# An antibody Fv against mycobacterial YbaB

The starting design is an antibody Fv modelled across the strands of nucleoid-associated protein YbaB from Mycobacterium, reaching the loops and helices beside them.

Target: MRPEVEQLLQQWNSVLSLLDEQVERMRTEAFAVSDQTGTVEITVNGQLRLVDLRIDPGILGLGAQEVSERINEALSEAMVFANENVDAEVSELESRVVEALAKLRDSPPAQ

Starting design: VH: QVQLQESGPGLVKPSQTLSLTCSFSGFNLATDPGFAGWIRQPSGKGLEWLAYIYIDDRTYYNPSLKSRLTISKDTSKNQVSLKITSVTAADTAVYFCARGSFSYFDYWGQGTLVTVSS VL: DIQMTQSTSSLSASVGDRVTITCRASQRISSPVAWYQQKPGKAVKLLIYYARRLESGVPSRFSGSGSGTDYTLTISSLQQEDFATYFCQQHSDYTFTFGQGTKLEIK

Backbone model:
Amino acid sequence: MRPEVEQLLQQWNSVLSLLDEQVERMRTEAFAVSDQTGTVEITVNGQLRLVDLRIDPGILGLGAQEVSERINEALSEAMVFANENVDAEVSELESRVVEALAKLRDSPPAQ
Amino acid sequence: QVQLQESGPGLVKPSQTLSLTCSFSGFNLATDPGFAGWIRQPSGKGLEWLAYIYIDDRTYYNPSLKSRLTISKDTSKNQVSLKITSVTAADTAVYFCARGSFSYFDYWGQGTLVTVSS
Amino acid sequence: DIQMTQSTSSLSASVGDRVTITCRASQRISSPVAWYQQKPGKAVKLLIYYARRLESGVPSRFSGSGSGTDYTLTISSLQQEDFATYFCQQHSDYTFTFGQGTKLEIK
């Protein structure tokens, strides 16, 4: 393999590593939020998947409608919170990718 | 609005049982969600969580101390109590009661010093 | 069992300084970290919960950040009333553990 092709592949693999790291971060990070009453806690990951739900036992007697409303409020707030954090992460990633791609484009040929 | 006040014996002899009581105002142990619990702090040292109890009487204990701890509540007096059996000098600390939700303690008492000494 | 380590036991600073207090978990935690302020003779005060959320009534100069194993509490412009001891705390499997504390002293 020609040296200049090998160098470009290594630089491109570094860009791909940035993307892979962000995907893994989004799968493993957690954002927890409670409803206004502090009796339901929702945890979502950076992909906005539900990963945990906790309900204070003191509200289980209030009935399914009330518990459901608090779950929905906590979920809505968790989604907003997670989106704000993920947006910041993605903006940071975009800057790093653009910078890495600029280095790839501007790299002099081996010859 | 939420206020907690610890009450304890001040001095306890080794091998005896330490009993603590926390009185609540602005939080009703019979009807309000959340948990009540106990944290202690030996002199010049960090905080050590001991136990907490929910409105439905589910209890949770620090695993390293579980065999010696009993937490209970009296909703008619709006009080939470902690007993620690077989005390030693290592149990000398300021004892705090606290109330919380899920992952944190949002209201604490001022603490009561308990000394274990002959 | 998860241990919380505050590597700095004491920190000197002046009014107006930006102060950062760190806390490290012994393993990656997904549960949020809480931060507390303790002054002698006073009740312990919750400052931050869920790693980043400011408790009601806490001044906006306090903020929290971190994920995984590393968490920070930041005071953006230190005030006279901020000289105290600060503890981090984690919760997992229905149990709580605290850092050993960082005492913030007047320089």

Numbering runs sequentially along each chain and follows no antibody scheme. Binder residues are labelled VH or VL, and unlabelled residues belong to the target.

VH Phe102, in CDR-H3, lies against target Thr39 to Glu41 and Arg54 to Asp56. VH Pro33, VH Gly34 and VH Tyr54 gather around target Asp56, and CDR-H2 covers Pro57. VL Tyr50 rests on target Ala32 and Val33 and hydrogen-bonds to Glu41, while VL Arg52 reaches Phe81 on a helix. All structures and binding outcomes here come from computed predictions of the interface, and none is measured.

Each trial mutates the parent, the best design so far, and only a mutation that improves on it is carried forward.

Trial 1. VH p.Ile55Asp puts an acid in CDR-H2, where the isoleucine only grazes target Gly58. For this mutation, the predicted binding verdict is unfavorable. The aspartate finds no lasting partner and the pose shifts, separating VH Tyr54 from target Pro57 and VH Phe102 from target Asp56, though other contacts form. Since the isoleucine contributes little, the likelier cause is a negative charge that sits poorly at this spot.

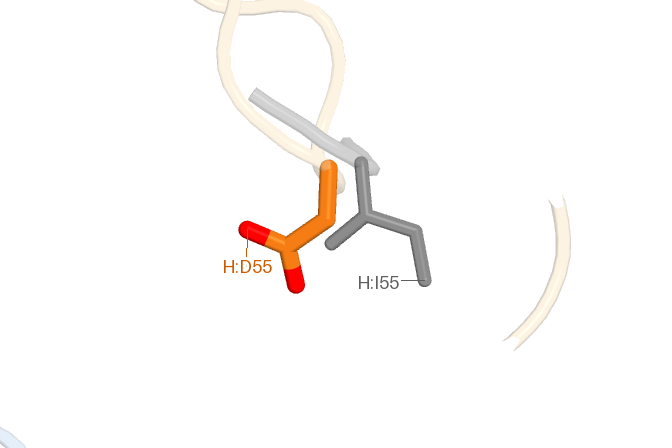
VH p.Ile55Asp is shown with the old binder laid onto the new pose, the old side chain gray and the new one orange; target residues, blue in close-ups, are too distant to be drawn. Throughout, dashed lines are the polar contacts of just the one model drawn; the description keeps to bonds found in a majority of the models.

Trial 2. VL p.Arg53Met removes the charge from a CDR-L2 residue that leans on target Val33. Scored against the parent, the variant has far worse predicted binding. It cannot be placed reliably on the target, so contacts offer no explanation. Methionine keeps a long nonpolar stem, which suggests that arginine's charged, hydrogen-bonding tip is the important part.

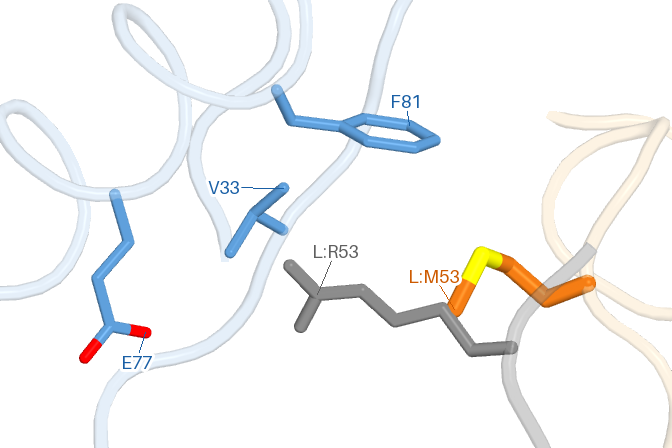
VL p.Arg53Met is shown with target Val33, Glu77 and Phe81.

Trial 3. VH p.Arg58Asp reverses the charge of a CDR-H2 residue lying against target Pro57. The mutation is predicted to make the Fv a tighter binder, and it is carried forward. The aspartate has no persistent target contact, but VH Ile55 now meets Pro57, VL Tyr50 reaches Ser34, and VL Arg53 trades Val33 for a hydrogen bond to the Ser34 backbone. The benefit appears indirect, perhaps a better seating of both chains.

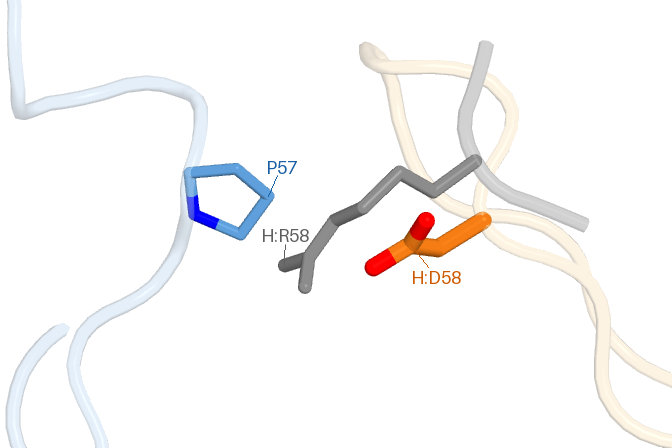
VH p.Arg58Asp is shown with target Pro57.

Trial 4. VL and VH both flank the strands, and VH p.Tyr54Gly removes the CDR-H2 ring that covers target Asp56 and Pro57. The computed verdict on binding is strongly unfavorable, and the parent stands. No dependable bound arrangement emerges. Glycine probably leaves a gap where the aromatic ring meets the proline, and it may also loosen the loop.

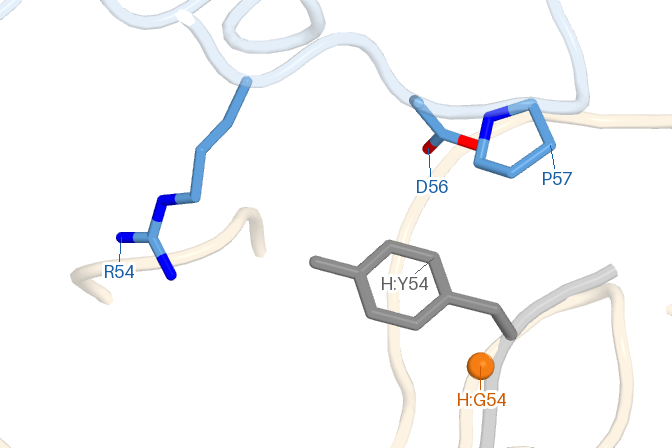
VH p.Tyr54Gly is shown with target Arg54, Asp56 and Pro57.

Trial 5. VL p.Pro32Arg places a long, basic side chain in CDR-L1, where the proline touches target Ala32 and Phe81. Against the parent, modelled binding is judged better, and the mutation is kept. The arginine retains Ala32, forms salt bridges with Glu41 and Asp52, and hydrogen-bonds to Thr43. Nearby, VL Ser30 gains a backbone-to-backbone hydrogen bond with Ala32. Pairing with the acidic patch on the strands probably outweighs the cost of approaching the positive target Arg54.

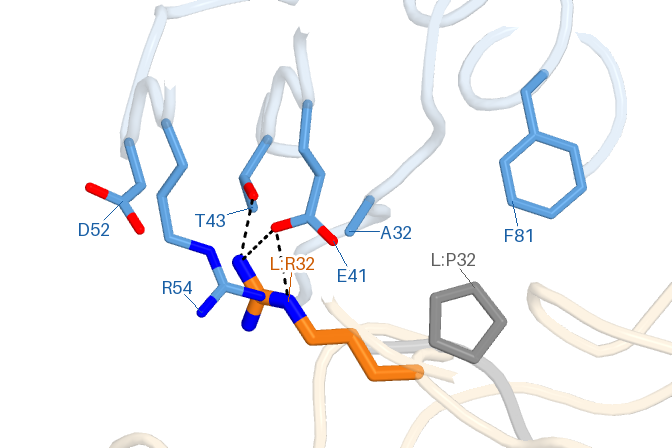
VL p.Pro32Arg is shown with target Ala32, Glu41, Thr43, Asp52, Arg54 and Phe81.

Trial 6. VL p.Ser31Asn enlarges a CDR-L1 residue that rests against target Phe81. The Fv is expected to bind neither tighter nor looser, so the serine stays. The asparagine keeps Phe81, adds Phe31 and Ala32, and hydrogen-bonds to the Ala32 backbone. These additions may only repay the cost of taking the amide out of water.

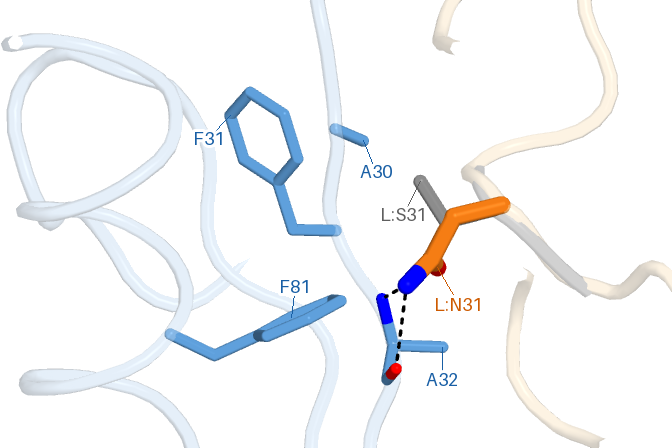
VL p.Ser31Asn is shown with target Ala30, Phe31, Ala32 and Phe81.

Trial 7. VL p.Arg32His replaces the arginine that pairs with target Glu41 and Asp52 and bonds to Thr43. Here the predicted effect on binding is unfavorable. Histidine still touches Ala32 and hydrogen-bonds to Glu41, but the salt bridges and the Thr43 bond disappear, as does the backbone bond from VL Ser30. A shorter, mostly neutral ring seems unable to span the acidic patch.

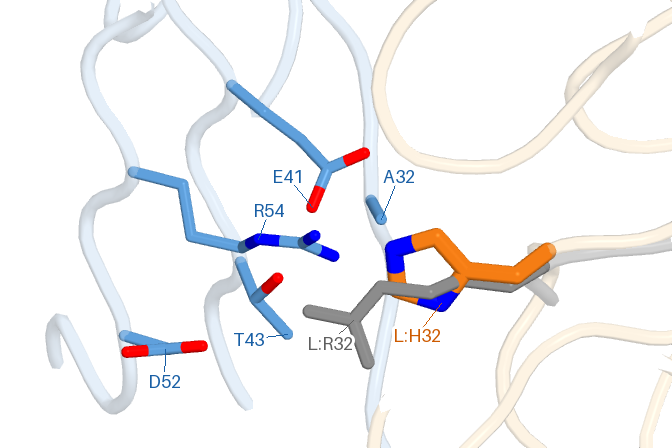
VL p.Arg32His is shown with target Ala32, Glu41, Thr43, Asp52 and Arg54.

Trial 8. VH p.Ser103Arg puts a large cation in CDR-H3, where the parent's serine hydrogen-bonds to target Glu41. Compared with the parent, its computed binding is far worse. The arginine ends up near target Arg54 and forms no salt bridge with Glu41. VH Pro33 and VH Tyr54 lose target Asp56, and VH Ile55 loses Pro57. Bulk and charge repulsion probably combine to unseat the VH loops.

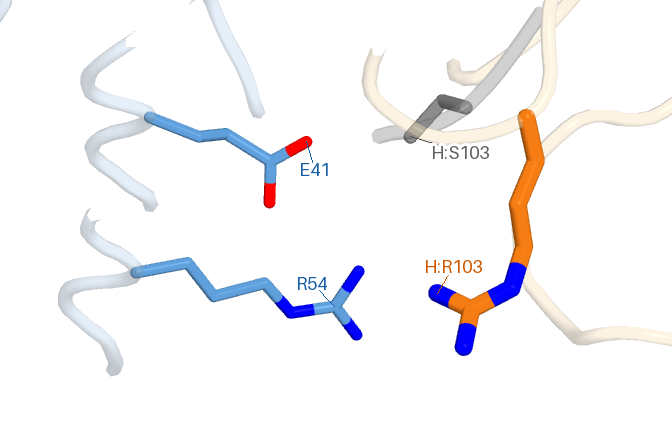
VH p.Ser103Arg is shown with target Glu41 and Arg54.

Trial 9. VL p.Arg52Lys exchanges basic residues in CDR-L2, where the arginine lies on target Phe81 and forms a salt bridge with Glu84. The mutation leaves predicted binding about as tight as before and is not kept. Lysine holds on to Phe81 and hydrogen-bonds to Asn85 in place of the salt bridge, suggesting that the Glu84 pairing is dispensable.

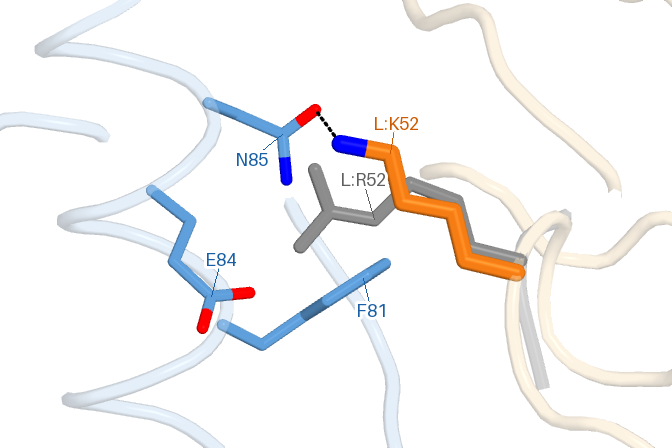
VL p.Arg52Lys is shown with target Phe81, Glu84 and Asn85.

Trial 10. VH p.Ser103Asn swaps the CDR-H3 hydroxyl bonded to target Glu41 for a neutral amide. The modelled binding verdict is unfavorable. The asparagine loses that bond and only brushes Arg54, while VH Tyr54 comes away from target Asp56 and Pro57. Both larger residues tried here disturb the same VH contacts, so limited room is a plausible common cause.

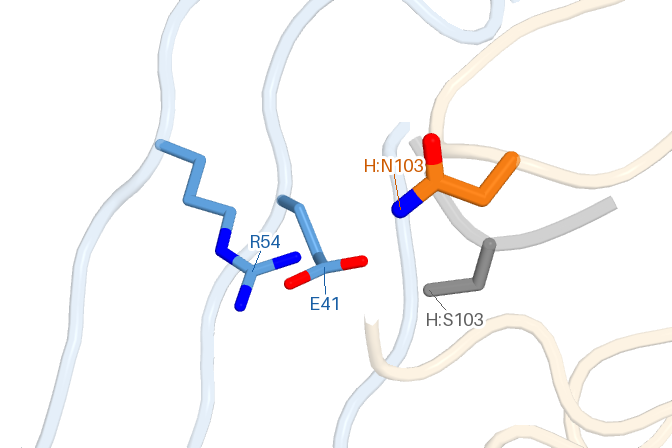
VH p.Ser103Asn is shown with target Glu41 and Arg54.

Trial 11. VL p.His91Glu introduces an acid in CDR-L3, where the histidine hydrogen-bonds to target Arg54. Set against the parent, the variant is predicted to bind better, and it becomes the new parent. The glutamate forms a salt bridge with Arg54, although it also sits near Glu41, which loses its bond to VH Ser103. The new pair probably outweighs these costs, and it may ease the repulsion between target Arg54 and VL Arg32.

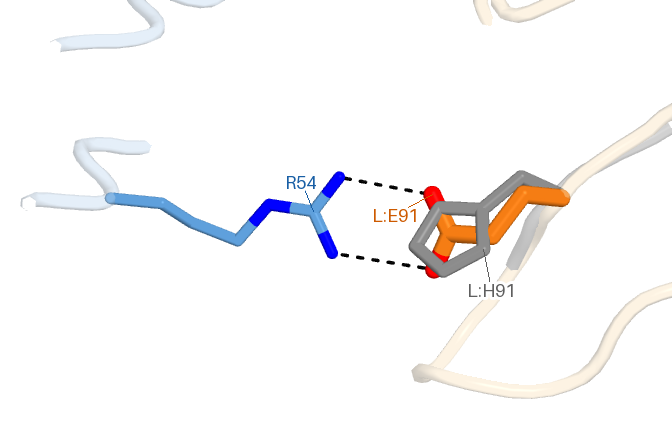
VL p.His91Glu is shown with target Arg54.

Trial 12. VH p.Gly34Ala adds a methyl group to a CDR-H1 residue whose backbone hydrogen-bonds to target Asp56. Binding is expected to be neither tighter nor looser, and the glycine stays. Alanine makes the same bond and nothing more, as befits a contact that needs no side chain.

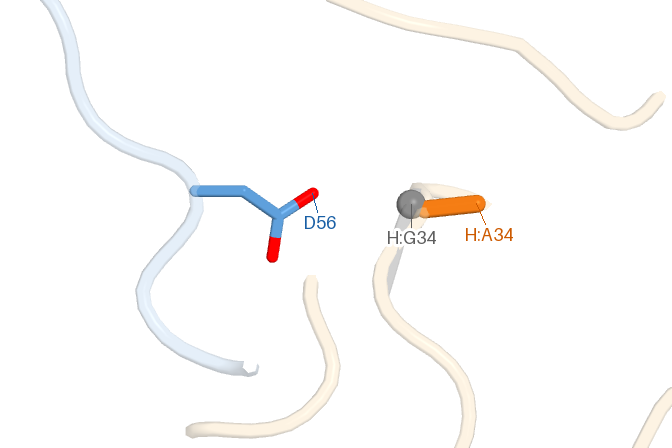
VH p.Gly34Ala is shown with target Asp56.

Trial 13. VL p.Arg32Tyr substitutes an aromatic ring for the arginine engaging target Ala32, Glu41, Thr43 and Asp52. The prediction for binding is unfavorable, so the arginine remains. Tyrosine lies against Ala32, Glu41 and Arg54 and hydrogen-bonds to Glu41, Thr43 and Asp52, but it cannot form salt bridges. Because it reaches the same partners and still falls short, positive charge seems to matter in addition to length.

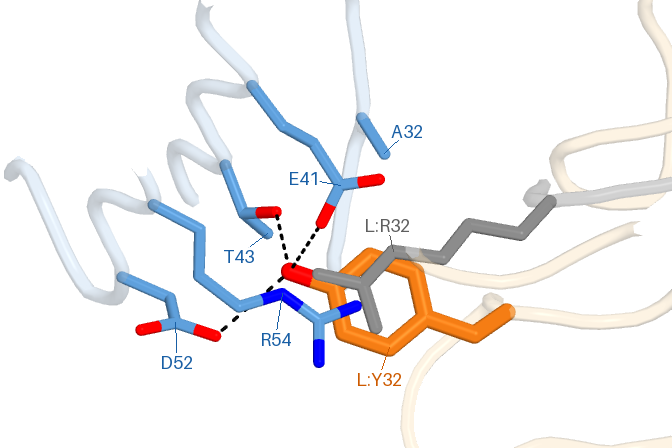
VL p.Arg32Tyr is shown with target Ala32, Glu41, Thr43, Asp52 and Arg54.

Trial 14. VH p.Ile55Leu moves the branch point of a CDR-H2 side chain that now rests on target Pro57 and Gly58. Its computed binding is judged equivalent to the parent's, and it is not adopted. Leucine only skims Gly58, which suggests that the isoleucine's closer fit is worth little.

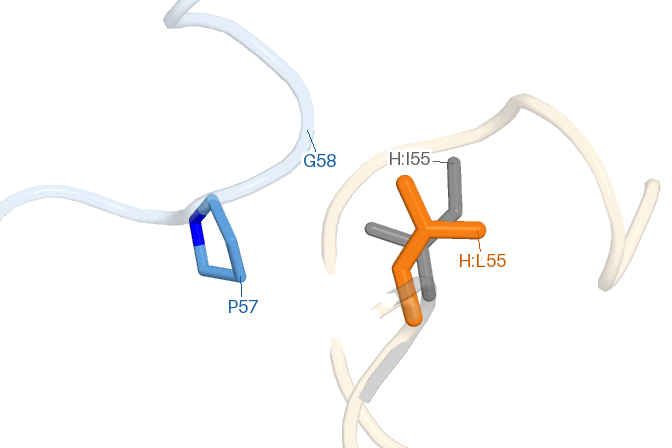
VH p.Ile55Leu is shown with target Pro57 and Gly58.

Trial 15. VH p.Ile55Asn makes the same position, beside target Pro57 and Gly58, polar but uncharged. The mutation is predicted neither to tighten nor to loosen binding, and the isoleucine stays. Asparagine makes only glancing contact with both residues. Its similarity in shape to aspartate points to charge as the problem in trial 1, although that trial has a different parent.

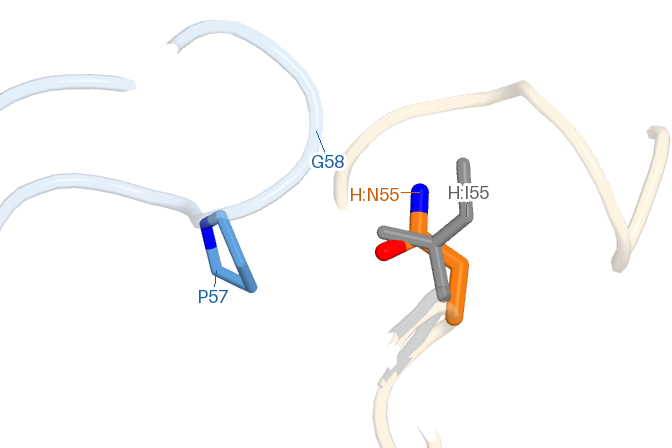
VH p.Ile55Asn is shown with target Pro57 and Gly58.

Trial 16. VL p.Arg52Phe puts a nonpolar ring in place of the arginine that contacts target Phe81 and Glu84. The predicted binding verdict is neutral, and the parent is unchanged. Phenylalanine gives up the salt bridge but still lies on Phe81. All three residues seen here share that contact, so it may be all the position needs.

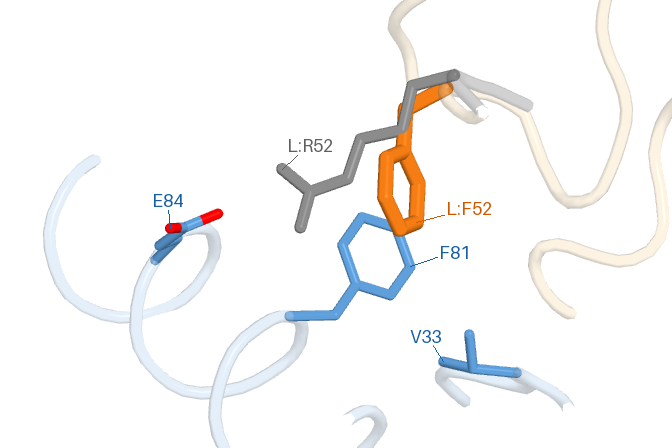
VL p.Arg52Phe is shown with target Val33, Phe81 and Glu84.

Trial 17. VH p.Gly34Lys adds a long, charged side chain where the CDR-H1 backbone bonds to target Asp56. Scored against the parent, modelled binding is about equal, and the mutation is not kept. The backbone bond persists and the lysine gains no partner, presumably because its side chain stays in solvent.

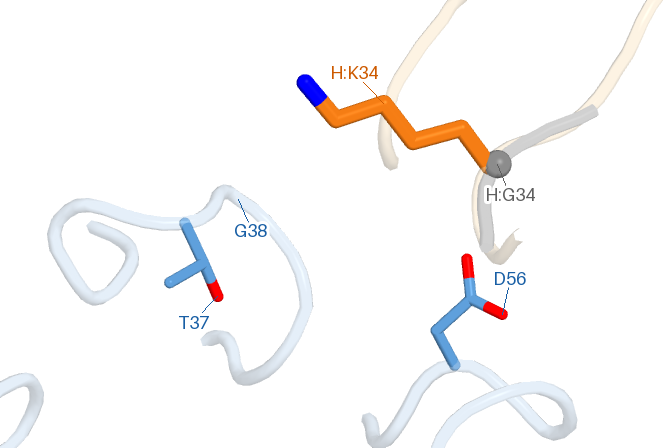
VH p.Gly34Lys is shown with target Thr37, Gly38 and Asp56.

The best design overall is the trial 11 variant, which carries VH p.Arg58Asp, VL p.Pro32Arg and VL p.His91Glu. Its predicted binding is far better than the starting design's, and its interface is modelled with confidence.

Final design: VH: QVQLQESGPGLVKPSQTLSLTCSFSGFNLATDPGFAGWIRQPSGKGLEWLAYIYIDDDTYYNPSLKSRLTISKDTSKNQVSLKITSVTAADTAVYFCARGSFSYFDYWGQGTLVTVSS VL: DIQMTQSTSSLSASVGDRVTITCRASQRISSRVAWYQQKPGKAVKLLIYYARRLESGVPSRFSGSGSGTDYTLTISSLQQEDFATYFCQQESDYTFTFGQGTKLEIK

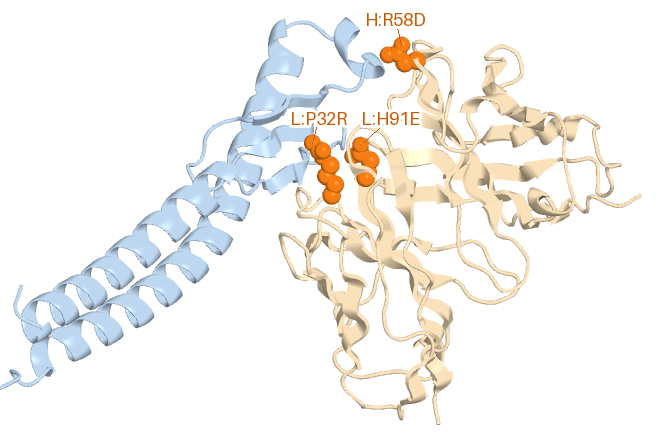
The whole final complex is shown with the target pale blue, the binder pale orange and the side chains that differ from the start as orange spheres.

Against this target, the predictions favor matching the mixed charges on the strands: arginine at VL 32 for target Glu41 and Asp52, and glutamate at VL 91 for target Arg54. They also favor the ring of VH Tyr54 over target Asp56 and Pro57, a small serine at VH 103, and arginine at VL 53, which in the final model bonds to Ser34 and pairs with Glu77. Aspartate is preferred to arginine at VH 58, apparently for indirect reasons. VH Pro33, VH Phe102 and VL Tyr50 make broad contacts, but no trial tests them.

The predictions are tolerant at VH 34, VL 31 and VL 52, and of the uncharged replacements tried at VH 55. They disfavor enlarging VH 103, especially with a positive charge, stripping the ring from VH 54, and removing the charge at VL 32 or VL 53. Aspartate at VH 55 is also disfavored, at least in the starting design.